The starting design is an 86-residue minibinder that lays its first and third helices against a MIP18 family-like domain-containing protein from the Cyanobacteriota/Melainabacteria group. All structures and binding outcomes here are computed predictions, not measurements.

Target: MAVPSAEEAPPAAPILPGEITNESLRSSLEKVVDPELHMNIVELGLVYKVEMINLGGPVPDVEVEMTLTSPGCPYGPAIMGQVPMVLKRDYGDAIGEVNVGLTFTPPWDPATMASEDVQFELGIF

Starting design: GNSNSKTFAEYYRKMSGKYLEASREFILKILDLDEEDEKELEKLFEEFKDKVKEIDLDEDEEEAFDEYLEIFADVHDLYEKFLERQ

Predicted structure:
């Protein structure tokens, strides 16, 4: 049994369009909510990676790697589609392409990946 | 506004393709399918991909989303079917 020691970076304060970080991008994804659980995908632990790439270009592109609560979740494409919608809404032309990848490896494990508040709401305590 | 609805439709279509591919790969990795079941899986996933290509989100969005959801439910049912055969 792994002891949860999530060295999660503190939520970044909202950053104006001229100062973008991996942390600010991740915080923006808190606006993406799983429609079945009514909890955001960051606190659920569904976002495995958020990273700016192609930093030598005129604006950074964004790479997001995420999972779903199960491979049979029919709302998966809608959740995944909200990711670039939220990021483009928050950052506009200050970012380029938003690339979303879906993986089920590792499988989602809410006992180690979700926030303490989400674990409490899901009955994992 | 509704300027974002066409942008979401574009992302949704792209994500539907990624979802189908990830689901296919997951089923192949997790389940130990024999040659006959692998052929069936590949045939059905080609059919799922062909169906999503024909869905027109711009013409009747509500009906289009229903068609997508039916395909995704079929993916779940296919997974359950092969799981039962294990």
């Amino acid at each position: 049994m792994a002891v949860p020691s999530a060295e999660e970076a503190p939520p970044a304060a909202p950053i104006l369009p001229g100062e973008i970080t991996n942390e600010s991008l991740r915080s923006s994804l808190e606006k993406v909510v799983d429609p079945e659980l009514h909890m955001n995908i960051v606190e659920l632990g569904l976002v495995y990676k958020v990273e700016m790439i192609n930093l030598g270009g005129p604006v950074p592109d964004v790479e997001v790697e995420m999972t779903l609560t199960s491979p049979g979740c029919p709302y998966g494409p809608a959740i995944m589609g909200q990711v670039p919608m939220v990021l483009k809404r928050d950052y506009g032309d200050a970012i380029g392409e938003v690339n979303v990848g879906l993986t089920f490896t590792p499988p989602w494990d809410p006992a180690t990946m979700a926030s303490e508040d989400v674990q409490f709401e899901l009955g994992i305590f | 506004g509704n300027s974002n609805s066409k942008t979401f439709a574009e992302y949704y279509r792209k994500m539907s393709g990624k979802y189908l591919e990830a689901s296919r790969e997951f089923i192949l990795k997790i389940l130990d399918l024999d040659e006959e079941d692998e052929k069936e899986l590949e045939k059905l996933f080609e059919e799922f991909k062909d169906k999503v290509k024909e869905i027109d989100l711009d013409e009747d969005e509500e009906e289009a989303f229903d068609e997508y959801l039916e395909i995704f439910a079929d993916v779940h049912d296919l997974y359950e079917k092969f799981l039962e055969r294990q």

Binder helix 1 runs along a largely nonpolar target surface, from M85 past P77 and M80 to L102 and F104. Midway, binder Y19 hydrogen-bonds to the backbone of target loop residues P71 and C73. Helix 3 meets the same loop through binder L69, F72 and H76. Each variant is compared with the reference, the best design so far.

## Variant 1

The changes are Y19→W, F26→Y and H76→K. Binder Y19 holds the target loop, F26 touches target P71 and F104, and H76 meets target G72. The result is predicted to be about as tight a binder as the reference, which stays. Tryptophan keeps the bond to target C73 and tyrosine keeps both of phenylalanine's partners, suggesting that these aromatic rings can substitute. Lysine finds no steady contact.

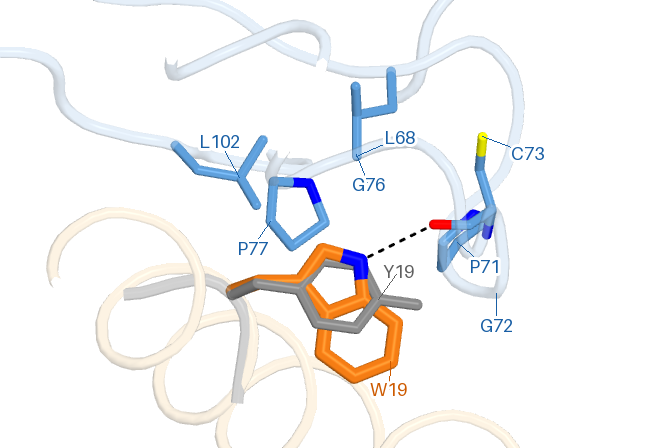
Y19→W, with the old side chain gray, the new one orange, and target residues including P71, C73 and P77 blue. Throughout, dashed lines are the polar contacts of just the one model drawn; the text follows the consensus of the predictions, so the two can differ.

## Variant 2

S16→E and S23→D replace serines that respectively touch target P77 and graze target P71 and F104. Bearing both, the binder is predicted to bind far less strongly. No reliable pose emerges, perhaps because charged groups are costly to bury against nonpolar rings.

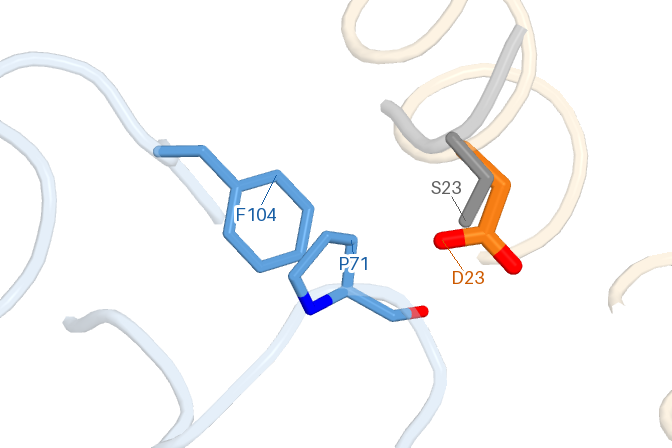
S23→D, overlaid on the reference pose beside target P71 and F104.

## Variant 3

K18→T replaces a lysine that touches target M80 and V100 and hydrogen-bonds to the latter's backbone. F65→Y alters a helix 3 residue without steady target contact. Should the binder carry both, its affinity is expected to rise, and this becomes the reference. Threonine keeps only target M80 and tyrosine gains no partner, so the contacts leave the improvement unexplained.

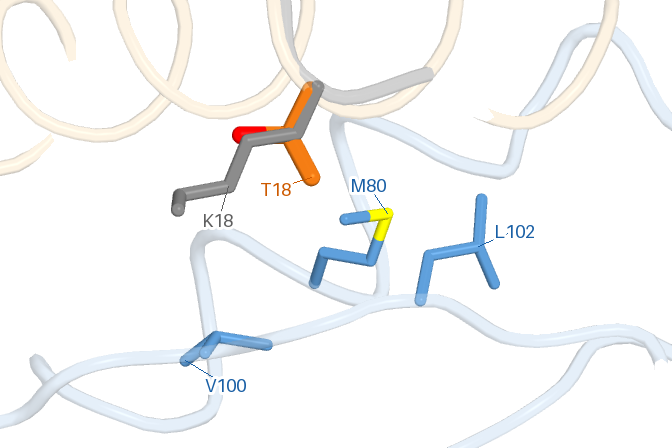
K18→T beside target M80, V100 and L102.

## Variant 4

This variant combines Y12→L, Y19→L and K29→L. Binder Y12 covers target P77 and A78, while Y19 and K29 hydrogen-bond to target C73 and T105, respectively. The modelled result is a far looser binder than the reference. Binder L12 and L19 retain much of the packing, but both hydrogen bonds vanish. Losing these bonds, or the broad rings, may be responsible.

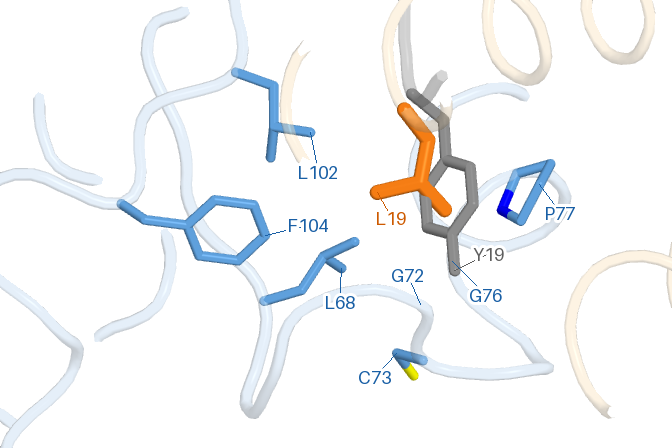
Y19→L among target L68, C73, P77 and L102.

## Variant 5

T7→M changes a contact with target M85, while Y12→M and S16→L change residues around target P77. With these substitutions, the binder is predicted to bind much less strongly. Its placement is uncertain, so crowding by leucine and loss of the tyrosine ring are only possible causes.

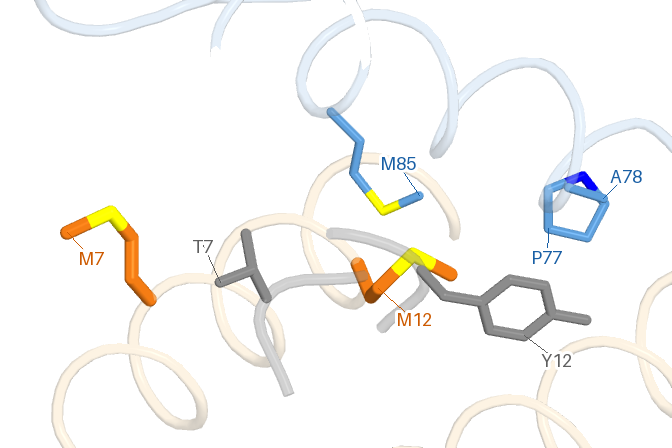
Y12→M and T7→M with target P77, A78 and M85.

## Variant 6

F26→Y alters the ring against target P71 and F104, and F72→A the ring against target P74 and P77. If the binder carries both, its computed affinity falls sharply. Both positions keep their partners, but alanine offers much less surface. Since F26→Y was tolerated earlier, F72→A is the likelier cause.

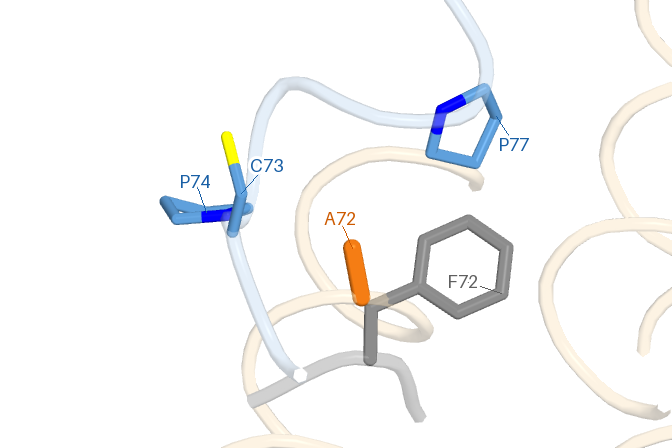
F72→A beside target C73, P74 and P77.

## Variant 7

T7→E and F26→W lie far apart on helix 1, where threonine touches target M85 and phenylalanine touches target P71 and F104. The resulting binder is predicted to be about as tight as the reference, which is retained. These contacts all persist, suggesting that the ends of the interface have room for larger side chains.

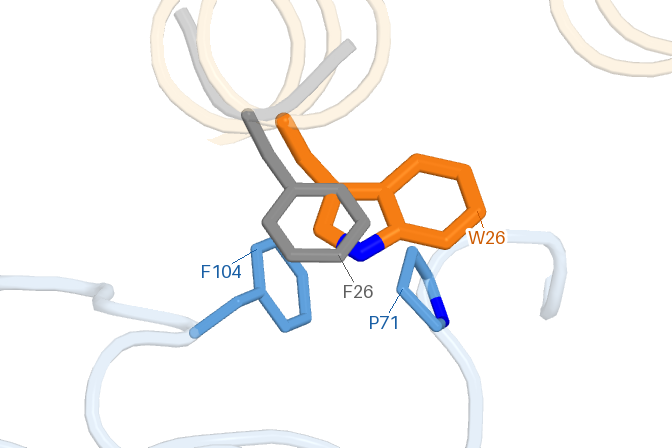
F26→W against target P71 and F104.

## Variant 8

M15→W replaces a contact with target P77, M80 and V100, and Y19→I replaces the tyrosine bonded to target C73. Bearing these changes, the binder is expected to bind less strongly. Isoleucine cannot make that bond. Tryptophan keeps methionine's partners, but binder T7 and F8 leave target M85, so its bulk may shift the helix.

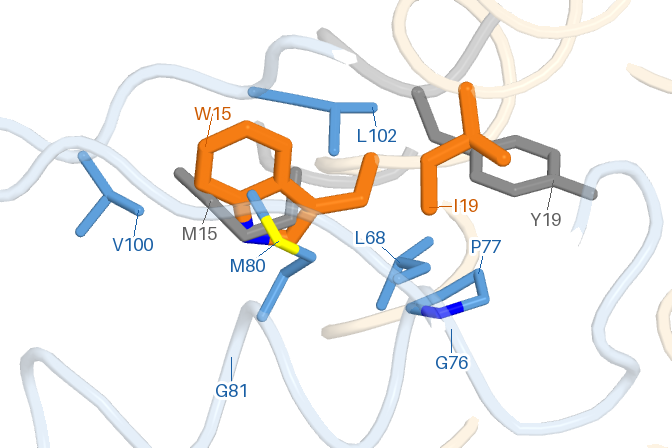
Y19→I and M15→W among target L68, P77, M80 and V100.

## Variant 9

N4→E and A73→F change residues that only brush target M85 and P74, respectively. Should the binder carry them, its predicted affinity rises, making this the new reference. Glutamate rests on target M85 and forms a salt bridge with target R89, while phenylalanine covers target P74. Either the charge pairing or the added nonpolar burial could account for the gain.

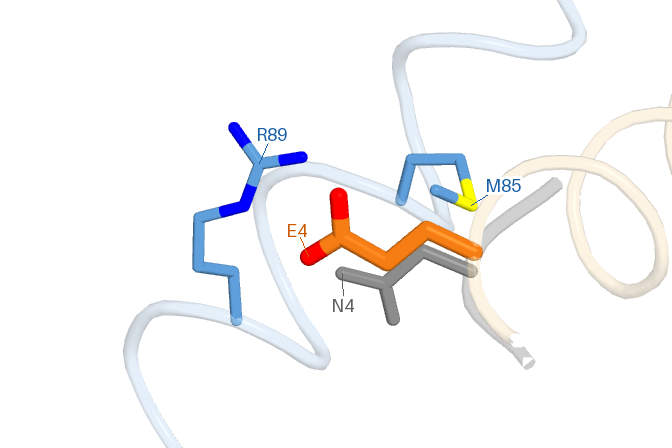
N4→E with target M85 and R89.

## Variant 10

Y19→W, F26→Y and H76→K return on this reference, where binder Y19 and H76 hydrogen-bond to target C73 and G72, and F26 touches target P71 and F104. The modelled binder is about as tight as the reference, so the changes are set aside. Tryptophan's bond and tyrosine's packing probably preserve the fit, while lysine moves to target P74.

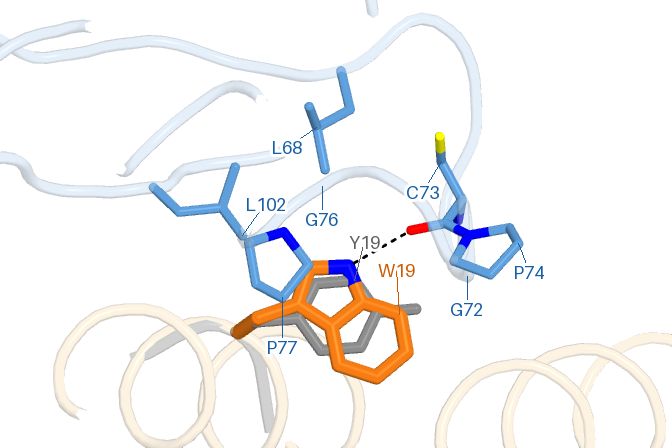
Y19→W beside target G72, C73, P77 and L102.

## Variant 11

F26→L and F72→M remove one ring from target P71 and F104 and another from target P74 and P77. So changed, the binder is predicted to bind less strongly. The partners stay the same, which suggests that flat aromatic faces fit these prolines better than aliphatic chains do.

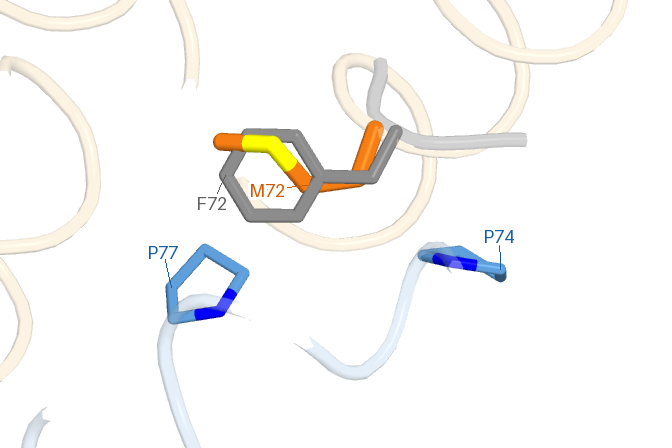
F72→M against target P74 and P77.

## Variant 12

The changes are M15→I, Y19→M and H76→K. Binder M15 reaches target P77, M80 and V100, while Y19 and H76 hydrogen-bond to the target loop. With all three changes, affinity is expected to fall steeply. Both bonds disappear and isoleucine misses target V100. H76→K was tolerated before, pointing toward the helix 1 changes.

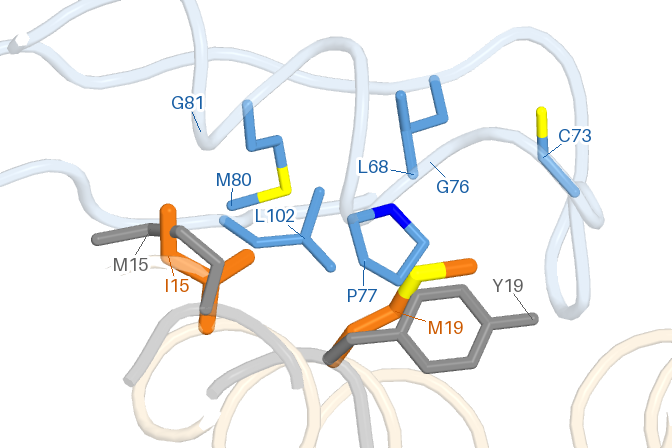
Y19→M and M15→I among target C73, P77, M80 and L102.

## Variant 13

K14→D alters a residue grazing target N99, and L69→Q one resting on target Y75. The result is a looser predicted binder than the reference. Aspartate has no steady partner, and glutamine trades the ring contact for a hydrogen bond to target P74's backbone. That bond may not repay the lost packing.

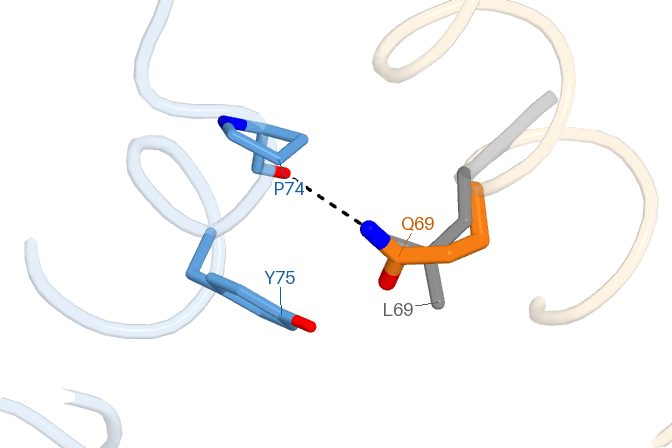
L69→Q beside target P74 and Y75.

## Variant 14

M15→Q and F72→Y affect two residues touching target P77, the first also reaching target M80 and V100, the second target P74. Bearing both, the binder is computed to bind far less strongly. Those contacts remain, but the new amide and hydroxyl may be shedding water without finding hydrogen-bond partners.

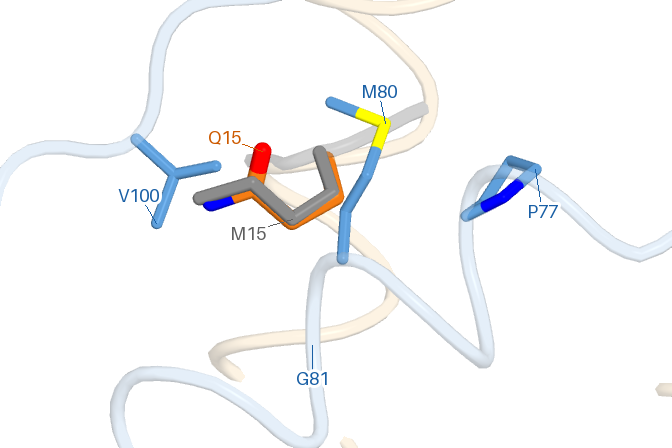
M15→Q among target P77, M80, G81 and V100.

## Variant 15

K14→N, at the light contact with target N99, accompanies F72→Y, over target P74 and P77. Should the binder carry this pair, its predicted affinity drops greatly. No dependable pose is found. Two poor variants now share F72→Y, casting suspicion on the hydroxyl, though neither isolates it.

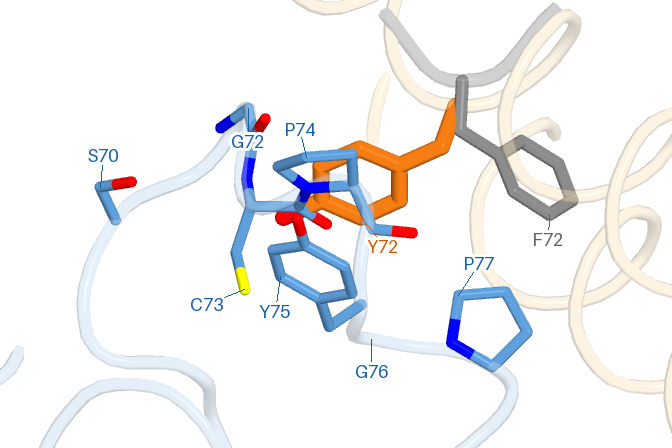
F72→Y, overlaid on the reference pose near target C73, P74 and P77.

## Variant 16

This variant combines M15→A, A22→V and S23→V. Binder M15 spans target P77, M80 and V100, A22 touches target L102, and S23 skims target F104. The result is a tighter predicted binder and becomes the reference. Alanine gives up target V100, both valines meet target F104, and binder Y19 regains its bond to target P71 while losing some packing. The smaller residue may let the helix settle as the valines add nonpolar surface.

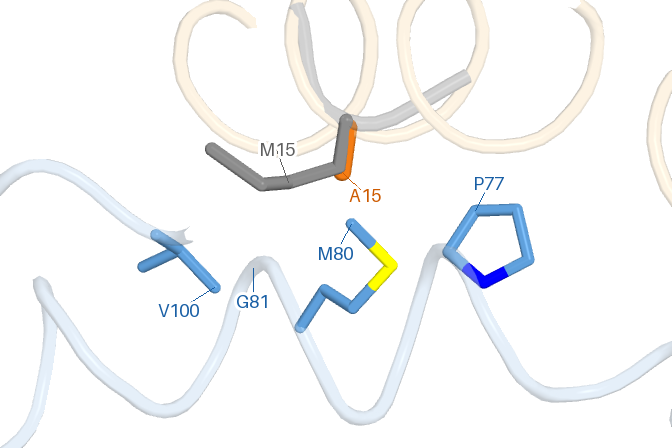
M15→A beside target P77, M80, G81 and V100.

## Variant 17

S16→F and L69→Y put rings where serine grazes target P77 and leucine touches target Y75. Bearing them, the binder is expected to bind much less strongly. Each ring meets that same partner, but binder E4 loses its salt bridge and T7 and F8 each lose a contact. Added bulk may be levering helix 1 away.

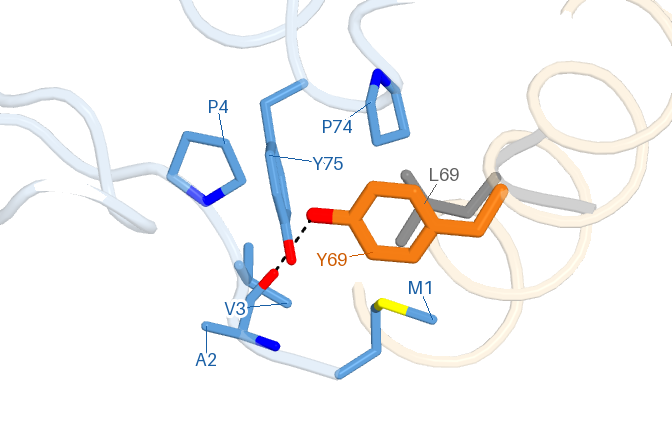
L69→Y with target P74, Y75 and M1 through P4.

## Variant 18

N2→K changes a loop residue with no steady partner, and H76→K a residue against target G72. If the binder carries both, its predicted affinity holds roughly steady, and the reference stands. Binder K2 stays free and K76 still touches target G72, suggesting that neither site is demanding.

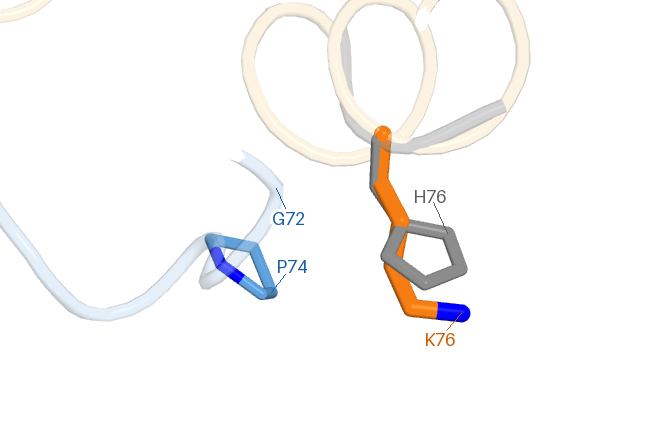
H76→K beside target G72 and P74.

## What the target favors

The best design is variant 16, which carries N4→E, M15→A, K18→T, A22→V, S23→V, F65→Y and A73→F. It is predicted to bind far more strongly than the start, with a confidently modelled interface.

Final design: GNSESKTFAEYYRKASGTYLEVVREFILKILDLDEEDEKELEKLFEEFKDKVKEIDLDEDEEEAYDEYLEIFFDVHDLYEKFLERQ

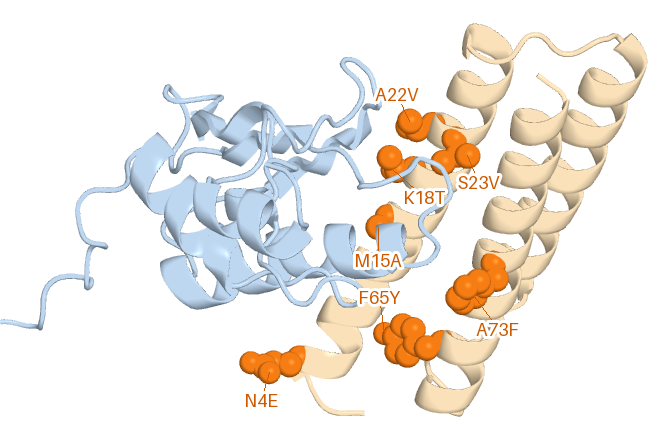
The final complex, with the target pale blue, the binder pale orange and side chains that differ from the start as orange spheres.

The predictions favor aromatic rings around the target's prolines, supplied by binder Y12, Y19, F26, F72 and F73. Position 19 does best with a ring that can hydrogen-bond to target C73's backbone, either tyrosine or tryptophan. Position 26 accepts all three aromatics tried, whereas position 72 favors phenylalanine.

Between the rings, the favored binder residues are small: A15, S16 and T18 near target P77 and M80, and V22 and V23 against target F104. Binder F8 and Y11 cover target M85, L69 rests on target Y75, and E4 pairs with target R89 at the edge.

The predictions discourage enlarging binder position 16, making 19 aliphatic, removing the ring at 12, or adding polarity at 15, 23, 69 or 72. Because every variant combines changes, these preferences are inferences from the overall pattern.